User: The target is a RES family NAD+ phosphorylase from bacteria, and the sequence may be only one domain of it. The binder is a minibinder of 81 residues.
Target: MSRSWPPLAELRWDDTHRLIPDAYAHSATPVLASLAQGDDVALLTALAQATSRRVLVQQGAVPSGIHADELVFGVPEWEVVNAAFCYPQPQGSRFNGPHRGAWYAGRDVATSIAEVAFHRSVELHETGWFDLQLDYADFLSDLHGHFHDLRGTGDRRARACLHPASYERSQALALDLVESGSLGVVYPAVRHPGGEAVACFRPATVNHVRRGARFRFSWHGPGEPSVQQLSERSRRR
Starting binder: MTKEEIVKLNLEKVEKIKKEIYDELDEEEKKMFDELVEMQKKKIREGKYLFPILKFLPPPEQRKAFFEIYKELKKEKKEKK

The two are predicted to dock like this:
Amino acid sequence: MSRSWPPLAELRWDDTHRLIPDAYAHSATPVLASLAQGDDVALLTALAQATSRRVLVQQGAVPSGIHADELVFGVPEWEVVNAAFCYPQPQGSRFNGPHRGAWYAGRDVATSIAEVAFHRSVELHETGWFDLQLDYADFLSDLHGHFHDLRGTGDRRARACLHPASYERSQALALDLVESGSLGVVYPAVRHPGGEAVACFRPATVNHVRRGARFRFSWHGPGEPSVQQLSERSRRR
Amino acid sequence: MTKEEIVKLNLEKVEKIKKEIYDELDEEEKKMFDELVEMQKKKIREGKYLFPILKFLPPPEQRKAFFEIYKELKKEKKEKK
Repeated sequence: MSRSWPPLAELRWDDTHRLIPDAYAHSATPVLASLAQGDDVALLTALAQATSRRVLVQQGAVPSGIHADELVFGVPEWEVVNAAFCYPQPQGSRFNGPHRGAWYAGRDVATSIAEVAFHRSVELHETGWFDLQLDYADFLSDLHGHFHDLRGTGDRRARACLHPASYERSQALALDLVESGSLGVVYPAVRHPGGEAVACFRPATVNHVRRGARFRFSWHGPGEPSVQQLSERSRRR
Repeated sequence: MTKEEIVKLNLEKVEKIKKEIYDELDEEEKKMFDELVEMQKKKIREGKYLFPILKFLPPPEQRKAFFEIYKELKKEKKEKK
């Protein structure tokens, strides 16, 4: 046994929730193309295609923190799964840096809603604009296996990884865990007390991905958004 | 710590990372970066915000190539007009 902390816990979580913006839920529309209008659409589409991280990693053309044989193919929603690992934020997230992403899911949808509300509010504060609606698709998945567990009470190392503003310790832990073959981390949701979440480090761990409901987040000022469940797509089954 | 203080600290972290990236760019690359950020902000103001503000950036190891390709594509578009 090369590691004694964090402890492993067996998870058998069905119907976990990852909220993804509707624009990301459609794999045919590159992020860059969605920024442009008129003459710039062709330019930004071509740029996105020429620099596609998923394609370049799949072809072995670009060094990265994720290898092409870790990616999943031929299953429902495989593009959405792979995108989580291939397109991390420049600042990373709680349990990943900028070189390799992860799949984040809440045990219940309220946890995932709170995470979206928090992160989008930070970005809206960057612009100073707080009057808009954003639609999200809920992607359900089944997360089974042995995950490193940060839910222990009283452990200072776990609390450092759950800091509300600093990801330094959590990202350092995640890097070590990824290198040691960990499936991921289960942790108390920082943005939703009482909730639980998982960061999956490996695409193959994200099973049975399927679409659930849709949610509309509406901001009318810098406070909390109102959140409305939309039902058209999920009711079709 | 209040929710407002937490949001402020997270924003400062994002701005610090953005500045670190920006400071490594040459002058032409800075112009292209500013163009993409402004396009994103316009989408937000139009109520069409779809992505995190810096989502257009590739991972660090691809950024030099990203801006070189953008320069070439802009030249080609300019020459067609």
What does the site look like, and how does the starting binder sit on it?

Model: The site is largely greasy, with charges around it. Target leucines L32, L35, L43, L44 and L47 form one oily surface, and F118 and V122 form another. Nearby are acids (D39, D40, E123, E126), the base R120, and the loops around P90 and A165. The binder's helix 1 lies along F118, V122 and A165. Helix 2 faces L35 and L44, helix 3 covers L43 and L47, and the long loop between helices 2 and 3 crosses the middle. All of this is modelled: the structures are computed, and each outcome is a forecast of how binding changes, not a measurement. Each candidate is judged against the running best, which for now is the starting binder.

User: Y49 and F51 sit in that long loop. Could Y49F with F51M boost the avidity of the binder for the target?

Model: No, it is predicted to bind less well. Y49 lies against the target's L132, and F51 against Y24 and V31. In the candidate, F49 turns to L44 instead, while M51 only grazes A48. A plausible reason is that methionine gives up the flat aromatic face F51 offers Y24, though the two substitutions aren't separated. The starting binder stays the running best.

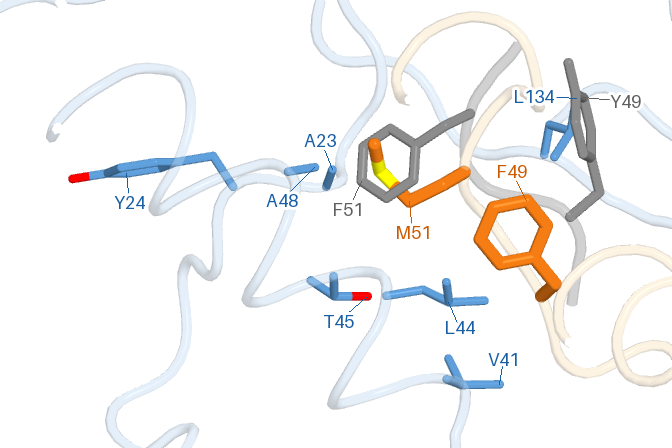
Y49F and F51M near the target's Y24, L44 and A48, with the old side chains in gray, the new ones in orange and the target's residues in blue. Each close-up shows one of several predicted models, with close polar atoms joined by dashes; some don't hold up in repeat predictions, and the text doesn't count them.

User: How would K13Y, in helix 1, together with K43E, in helix 2, change the interaction with the target?

Model: It would weaken it greatly, by prediction. K13 hydrogen-bonds to the backbone of the target's A165, and K43 rests on L35. With both replaced, the model can't place the complex reliably, so there are no new contacts to compare and the cause stays open. Neither substitution is kept.

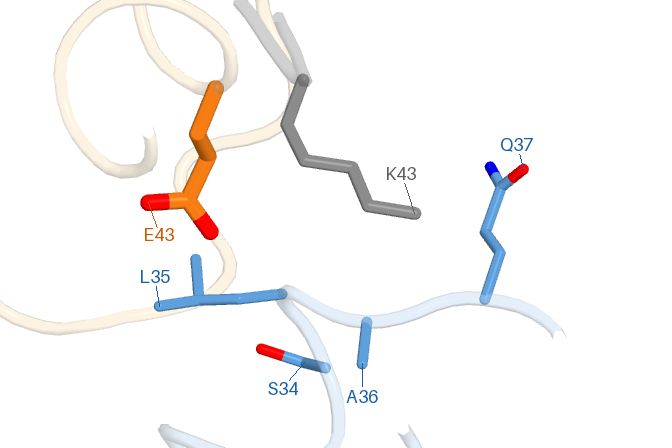
K43E near the target's L35 and A36, with the variant laid onto the earlier design's pose.

User: Can the variant with N10R and E15K in helix 1, plus L50V and F51L in the loop, out-bind the running best?

Model: Yes, it is predicted to. N10 touches F118 and V122 and bonds to the backbone of P164. R10 keeps both of those residues, adds A165 and Y167, and bonds to the backbone of A165 instead. E15 sits close to the target's E126, acid facing acid; K15 makes no steady contact but removes that likely repulsion, which may help. V50 grazes L35 where L50 grazed S34, and L51 keeps Y24 but loses V31. The four can't be ranked against one another. All are carried forward in the new running best.

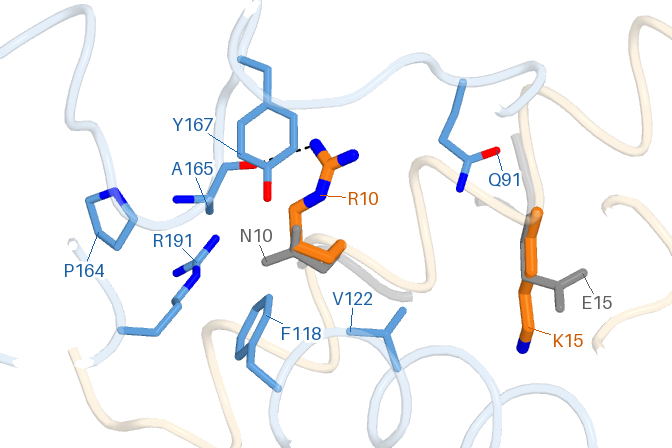
N10R and E15K beside the target's F118, V122, A165 and Y167.

User: Now two loop positions, L51F and K55E. If this variant were made, would it lose grip on the target?

Model: No, its grip would be expected to tighten. L51 touches only Y24, whereas F51 reaches P21, Y24, V31 and R120. K55 rests on Q89; E55 stays there, hydrogen-bonds to Y24 and forms a salt bridge with R120, despite lying close to the acid E123. Pairing opposite charges at R120 probably contributes, but the shares of the two substitutions are unknown. Both are carried forward, so the running best now has R10, K15, V50, F51 and E55.

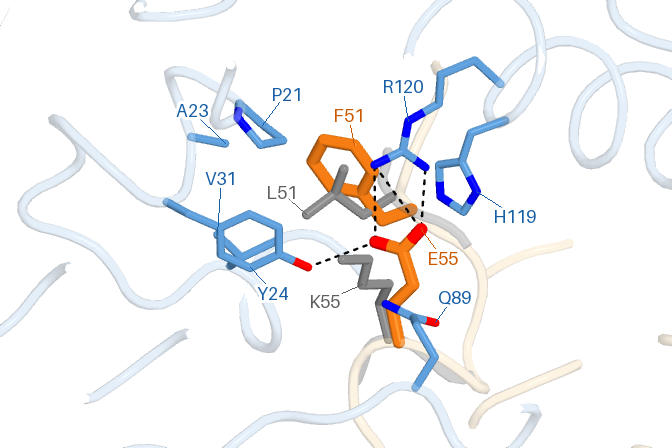
L51F and K55E around the target's Y24, V31, Q89 and R120.

User: Tag the variant with F51L and, in helix 3, Y70W with one of: better, worse, tie.

Model: Worse, by prediction. L51 keeps Y24 and V31 but loses P21 and R120. W70 still covers the target's L43 and L47 but drops L44, which Y70 also touches. Leucine's smaller, non-aromatic side chain may fill the space by Y24 less well, though Y70W could share the blame. The running best is unchanged.

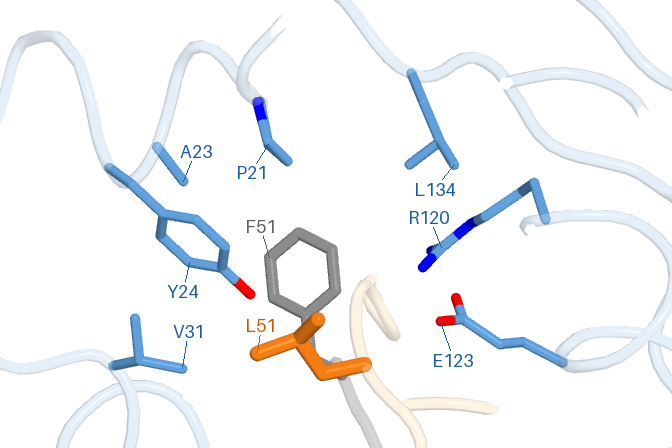
F51L near the target's P21, Y24, V31 and R120.

User: Does the set R10Q and I17V in helix 1, E46Q at the end of helix 2 and E55Y in the loop render the binder less effective at binding the target?

Model: Yes, less effective, as modelled. Q10 keeps F118, V122, Y167 and the bond to A165's backbone, but no longer lies against A165 itself. V17 holds Q91 and adds P90, and Q46 gains a hydrogen bond to Q37. Y55, however, touches only Y24. The likeliest weak point is the lost charge pairing between E55 and R120, though four substitutions together can't prove it. None is kept.

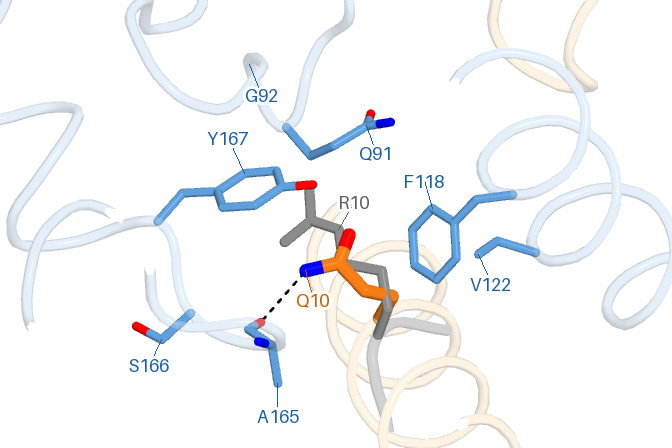
R10Q beside the target's F118, V122, A165 and Y167.

User: Could L11K in helix 1, Q40I in helix 2, and P52V and P60I in the loop boost the avidity of the binder for the target?

Model: No, the predicted binding drops by a large margin. K11 keeps H125 and E126 but loses V122, a greasy neighbor that a charged lysine probably suits poorly. I40 leaves L35 and only grazes L44. V52 loses P52's contact with E123, and I60 merely brushes H99, where P60 lies against both P98 and H99. The whole pose also shifts, so no single substitution can be blamed. The running best stands.

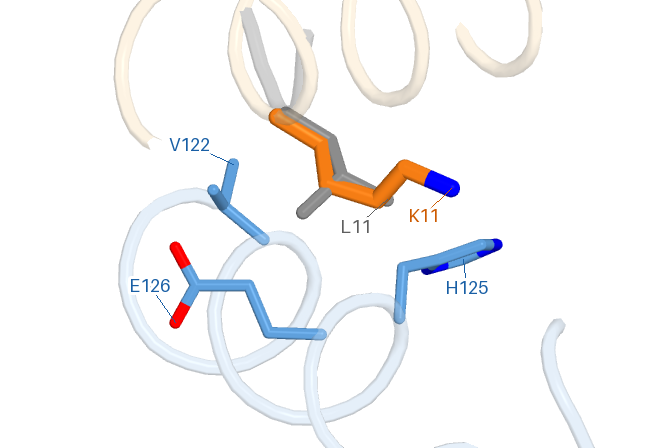
L11K facing the target's V122, H125 and E126.

User: How would E55L, in the loop, and Y70L, in helix 3, change the interaction with the target?

Model: It would be expected to weaken it. E55 bonds to Y24, rests on Q89 and pairs with R120; L55 loses all of that and only grazes T127. Y70 spans L43, L44 and L47, while L70 keeps just L47. Leucine can't answer R120's charge, which probably matters, but the smaller side chain at 70 may matter too. Neither is carried forward.

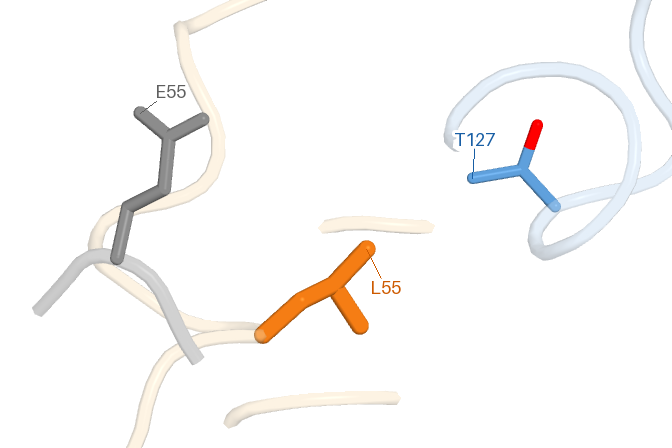
E55L near the target's T127, with the old binder laid onto the new pose.

User: Can the variant with Q40R in helix 2 and F66L in helix 3 out-bind the running best?

Model: No, it is predicted to fall short. R40 gains a salt bridge with the target's E123 but gives up Q40's contact with L35, and neighboring M39 and K43 leave L35 as well. L66 still touches L47 and T51 but loses L32, which F66 reaches. Leucine is probably too small to fill F66's place, though the changes around helix 2 could also be costly. The running best is unchanged.

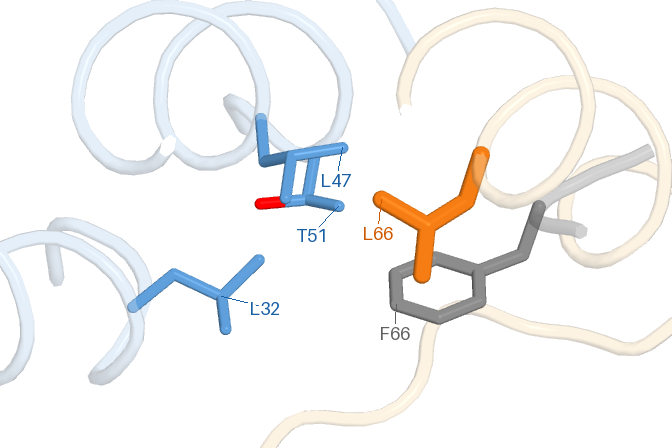
F66L beside the target's L32, L47 and T51.

User: If V50E, in the loop, and Y70L, in helix 3, were made together, would the variant lose grip on the target?

Model: Yes, its grip would be expected to loosen. V50 lies against S34 and L35; E50 only grazes A23 and L134. L70 again keeps L47 alone, without L43 and L44. An acid is probably a poor fit among greasy neighbors at position 50, but the pair leaves the blame shared. Both are dropped.

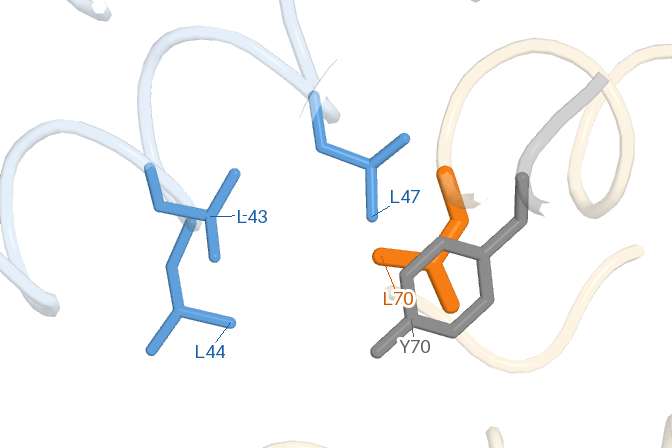
Y70L facing the target's L43, L44 and L47.

User: Tag the variant with K43L, in helix 2, and K81Q, at the tail end of the binder, with one of: better, worse, tie.

Model: Worse, by prediction. Residue 81 has no steady contact with the target before or after, so K43L is the likelier cause. K43 rests on L35 and hydrogen-bonds to the backbone of A36. L43 moves to D40, V41 and L44, and a leucine side chain can't make that hydrogen bond. The pose shifts too, and M39 and Q40 lose L35. K43 stays in the running best.

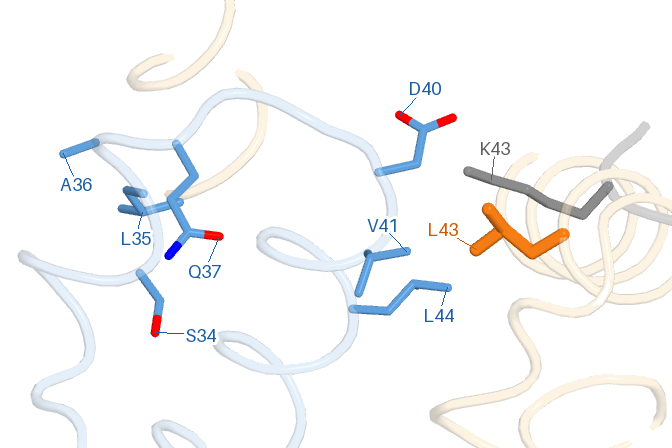
K43L near the target's L35, A36, D40 and L44.

User: Does combining R10L in helix 1, E46L in helix 2, E61V in the loop and Y70V in helix 3 render the binder less effective at binding the target?

Model: Yes, far less effective, as computed. Before the change, R10 holds the A165 region, E61 touches P63 and bonds to H99 and the backbone of G65, Y70 covers the leucines, and E46 only grazes Q37. Afterwards the model finds no pose it can trust, so there are no contacts from which to judge the four. All of them are left out.

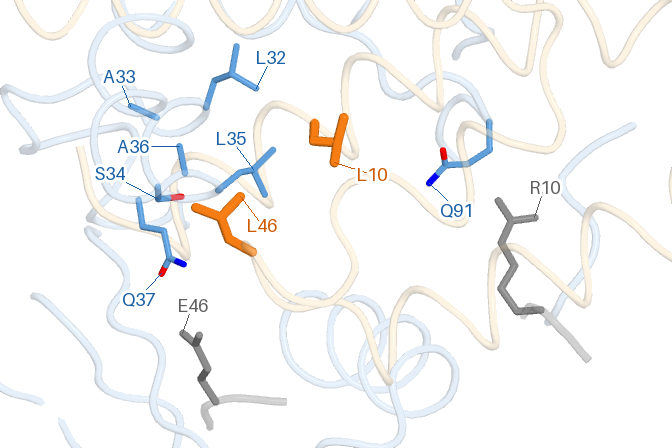
R10L and E46L near the target's Q91, L35 and Q37, with the variant laid onto the earlier design's pose.

User: Could L36F in helix 2, I53V and L57Y in the loop, and L73Y in helix 3 boost the avidity of the binder for the target?

Model: No, the set is predicted to bind far less well. F36 loses L36's contact with L44, and V53 loses I53's contact with L35. Y57 does settle on P90, which L57 only grazes. L73 sits on L43, A46 and L47, while Y73 merely brushes D40 and L47. Tyrosine's added bulk and polar hydroxyl may suit that greasy spot badly, but the pose shifts and the four aren't separated. The running best stands.

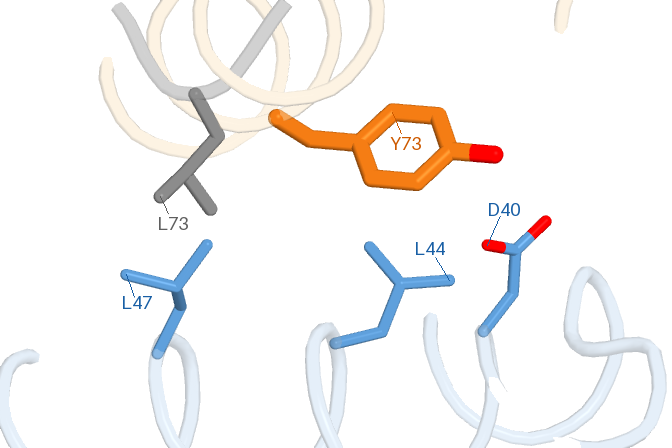
L73Y near the target's D40, L44 and L47, with the old binder laid onto the new pose.

User: How would K15V, in helix 1, and E61Q, in the loop, change the interaction with the target?

Model: It would weaken it greatly, by prediction. E61's bonds to H99 and to the backbone of G65 both vanish, and Q61 only grazes V62, P63 and S64. V15 loses the slight touch K15 has on E126. The pose shifts as well: K3 loses its salt bridge with E224, and I6 leaves F118 and P164. Losing the negative charge at 61 may be part of it, but K15V can't be cleared. Neither is kept.

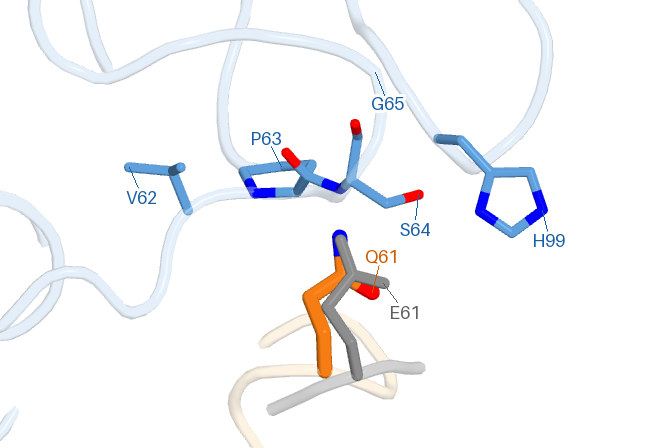
E61Q near the target's P63, G65 and H99.

User: Can the variant with V7L in helix 1, Q40N in helix 2, F51L in the loop and K81S at the tail out-bind the running best?

Model: No, it is predicted to fall short. L7 keeps S121, V122 and H125 but loses F118. N40, a shorter side chain, leaves L35 and only grazes L44. L51 is back to touching Y24 alone, and S81, like K81, touches nothing steadily. Smaller side chains at 40 and 51 probably leave the surface less well covered, with the shares unknown. The running best is unchanged.

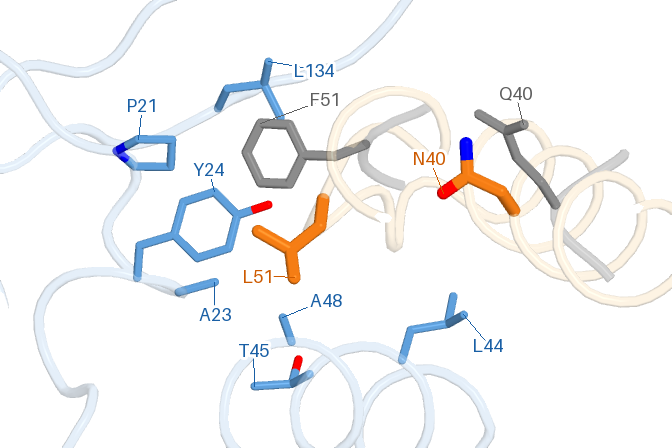
F51L and Q40N near the target's P21, Y24 and L44.

User: If R10Q in helix 1 and Y49K, E55S and Q62Y in the loop were made, would the variant lose grip on the target?

Model: Yes, its grip would be expected to loosen. Y62 gains T51, V55 and Y87, keeps P63 and bonds to the backbone of A61. Q10 again drops its contact with A165. S55 keeps Q89 and bonds to E123, but the salt bridge with R120 is gone. Y49 lies among L124, L132 and L134; K49 pairs with D135 instead, close to the like-charged R216. Swapping an aromatic for a charge beside those leucines is a plausible cost, though not an isolated one. All four are dropped.

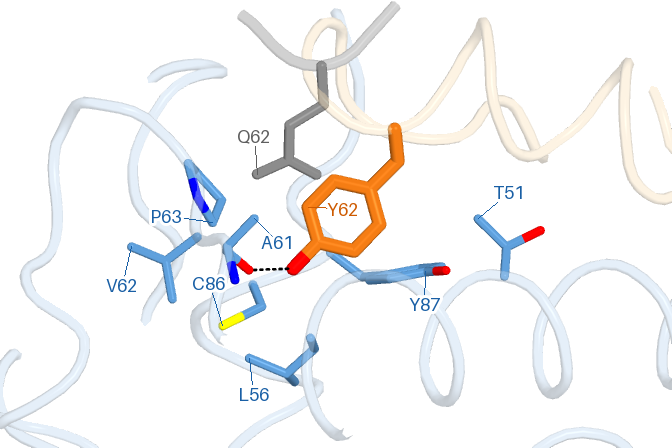
Q62Y around the target's T51, A61, P63 and Y87.

User: Tag the variant with E4W, V7Y, K13W and I21W, all in helix 1, with one of: better, worse, tie.

Model: Worse, and by a large margin, in the prediction. Y7 keeps every neighbor V7 has: F118, S121, V122 and H125. W21 gains P90, which I21 only grazes. But W13 loses A165 and S166 and just brushes Q91, and W4 loses E4's faint touch on H125. So many bulky side chains on one helix may be hard to seat, which would fit the shifted pose and helix 2's lost contacts with L35 and L44. None is carried forward.

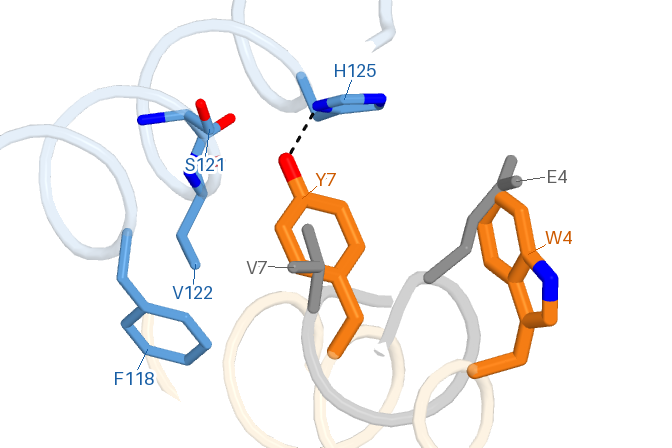
V7Y and E4W near the target's F118, V122 and H125.

User: Does R10I, in helix 1, with K81N, at the tail, render the binder less effective at binding the target?

Model: Yes, less effective, as modelled. Residue 81 again makes no steady contact either way, so R10I is the likelier cause. I10 still covers F118, V122 and A165, but loses Y167 and the hydrogen bond to A165's backbone. Isoleucine is shorter and can't form that bond, which probably explains much of the loss, although the pose also shifts. R10 stays.

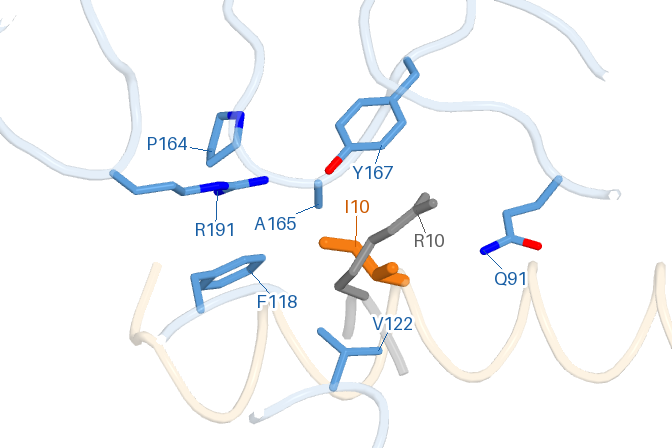
R10I beside the target's F118, V122, A165 and Y167.

User: Which design comes out best overall, then?

Model: The one that has stood since L51F and K55E were added. It differs from the starting binder by N10R, E15K, L50V and K55E, with F51 back as it began, and is predicted to bind far better than that start.
Best design: MTKEEIVKLRLEKVKKIKKEIYDELDEEEKKMFDELVEMQKKKIREGKYVFPILEFLPPPEQRKAFFEIYKELKKEKKEKK

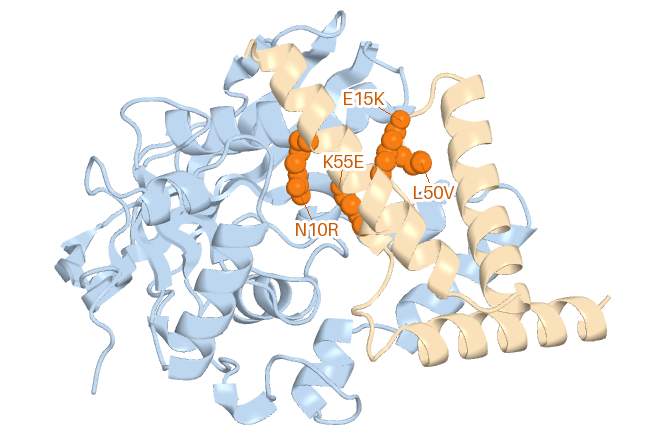
The whole final complex, with the target in pale blue, the binder in pale orange and the side chains that differ from the start as orange spheres.

User: What does this target want from a binder?

Model: The predictions favor a greasy core with well-placed charges around it. In helix 1, position 10 wants a long side chain that both covers F118 and V122 and hydrogen-bonds near A165. Arginine does this best here; glutamine and isoleucine both came with predicted losses, and the isoleucine case is the cleaner evidence. Near E126, an acid at position 15 looks unwise, though E15K was never tested alone.

In helix 2, K43 looks worth keeping for its contact with L35 and its bond to A36's backbone, since both glutamate and leucine there came with predicted losses. In the loop, F51 suits the pocket by Y24, and E55 suits R120. Leucine, tyrosine and serine at 55 all lost the salt bridge in candidates predicted to be weaker, always in company. E61, which bonds to H99, also looks valuable, with the same doubt.

In helix 3, the predictions favor large, mostly greasy side chains over the target's leucines: F66, Y70 and L73. Tryptophan, leucine and valine at 70 all appeared in variants predicted to be weaker, though never alone. What to avoid is trimming these side chains, placing charge against greasy patches, as at positions 11 and 50, and crowding helix 1 with bulky aromatics. A new contact isn't enough in itself: R40 gained a salt bridge, yet its variant was still predicted to bind less well.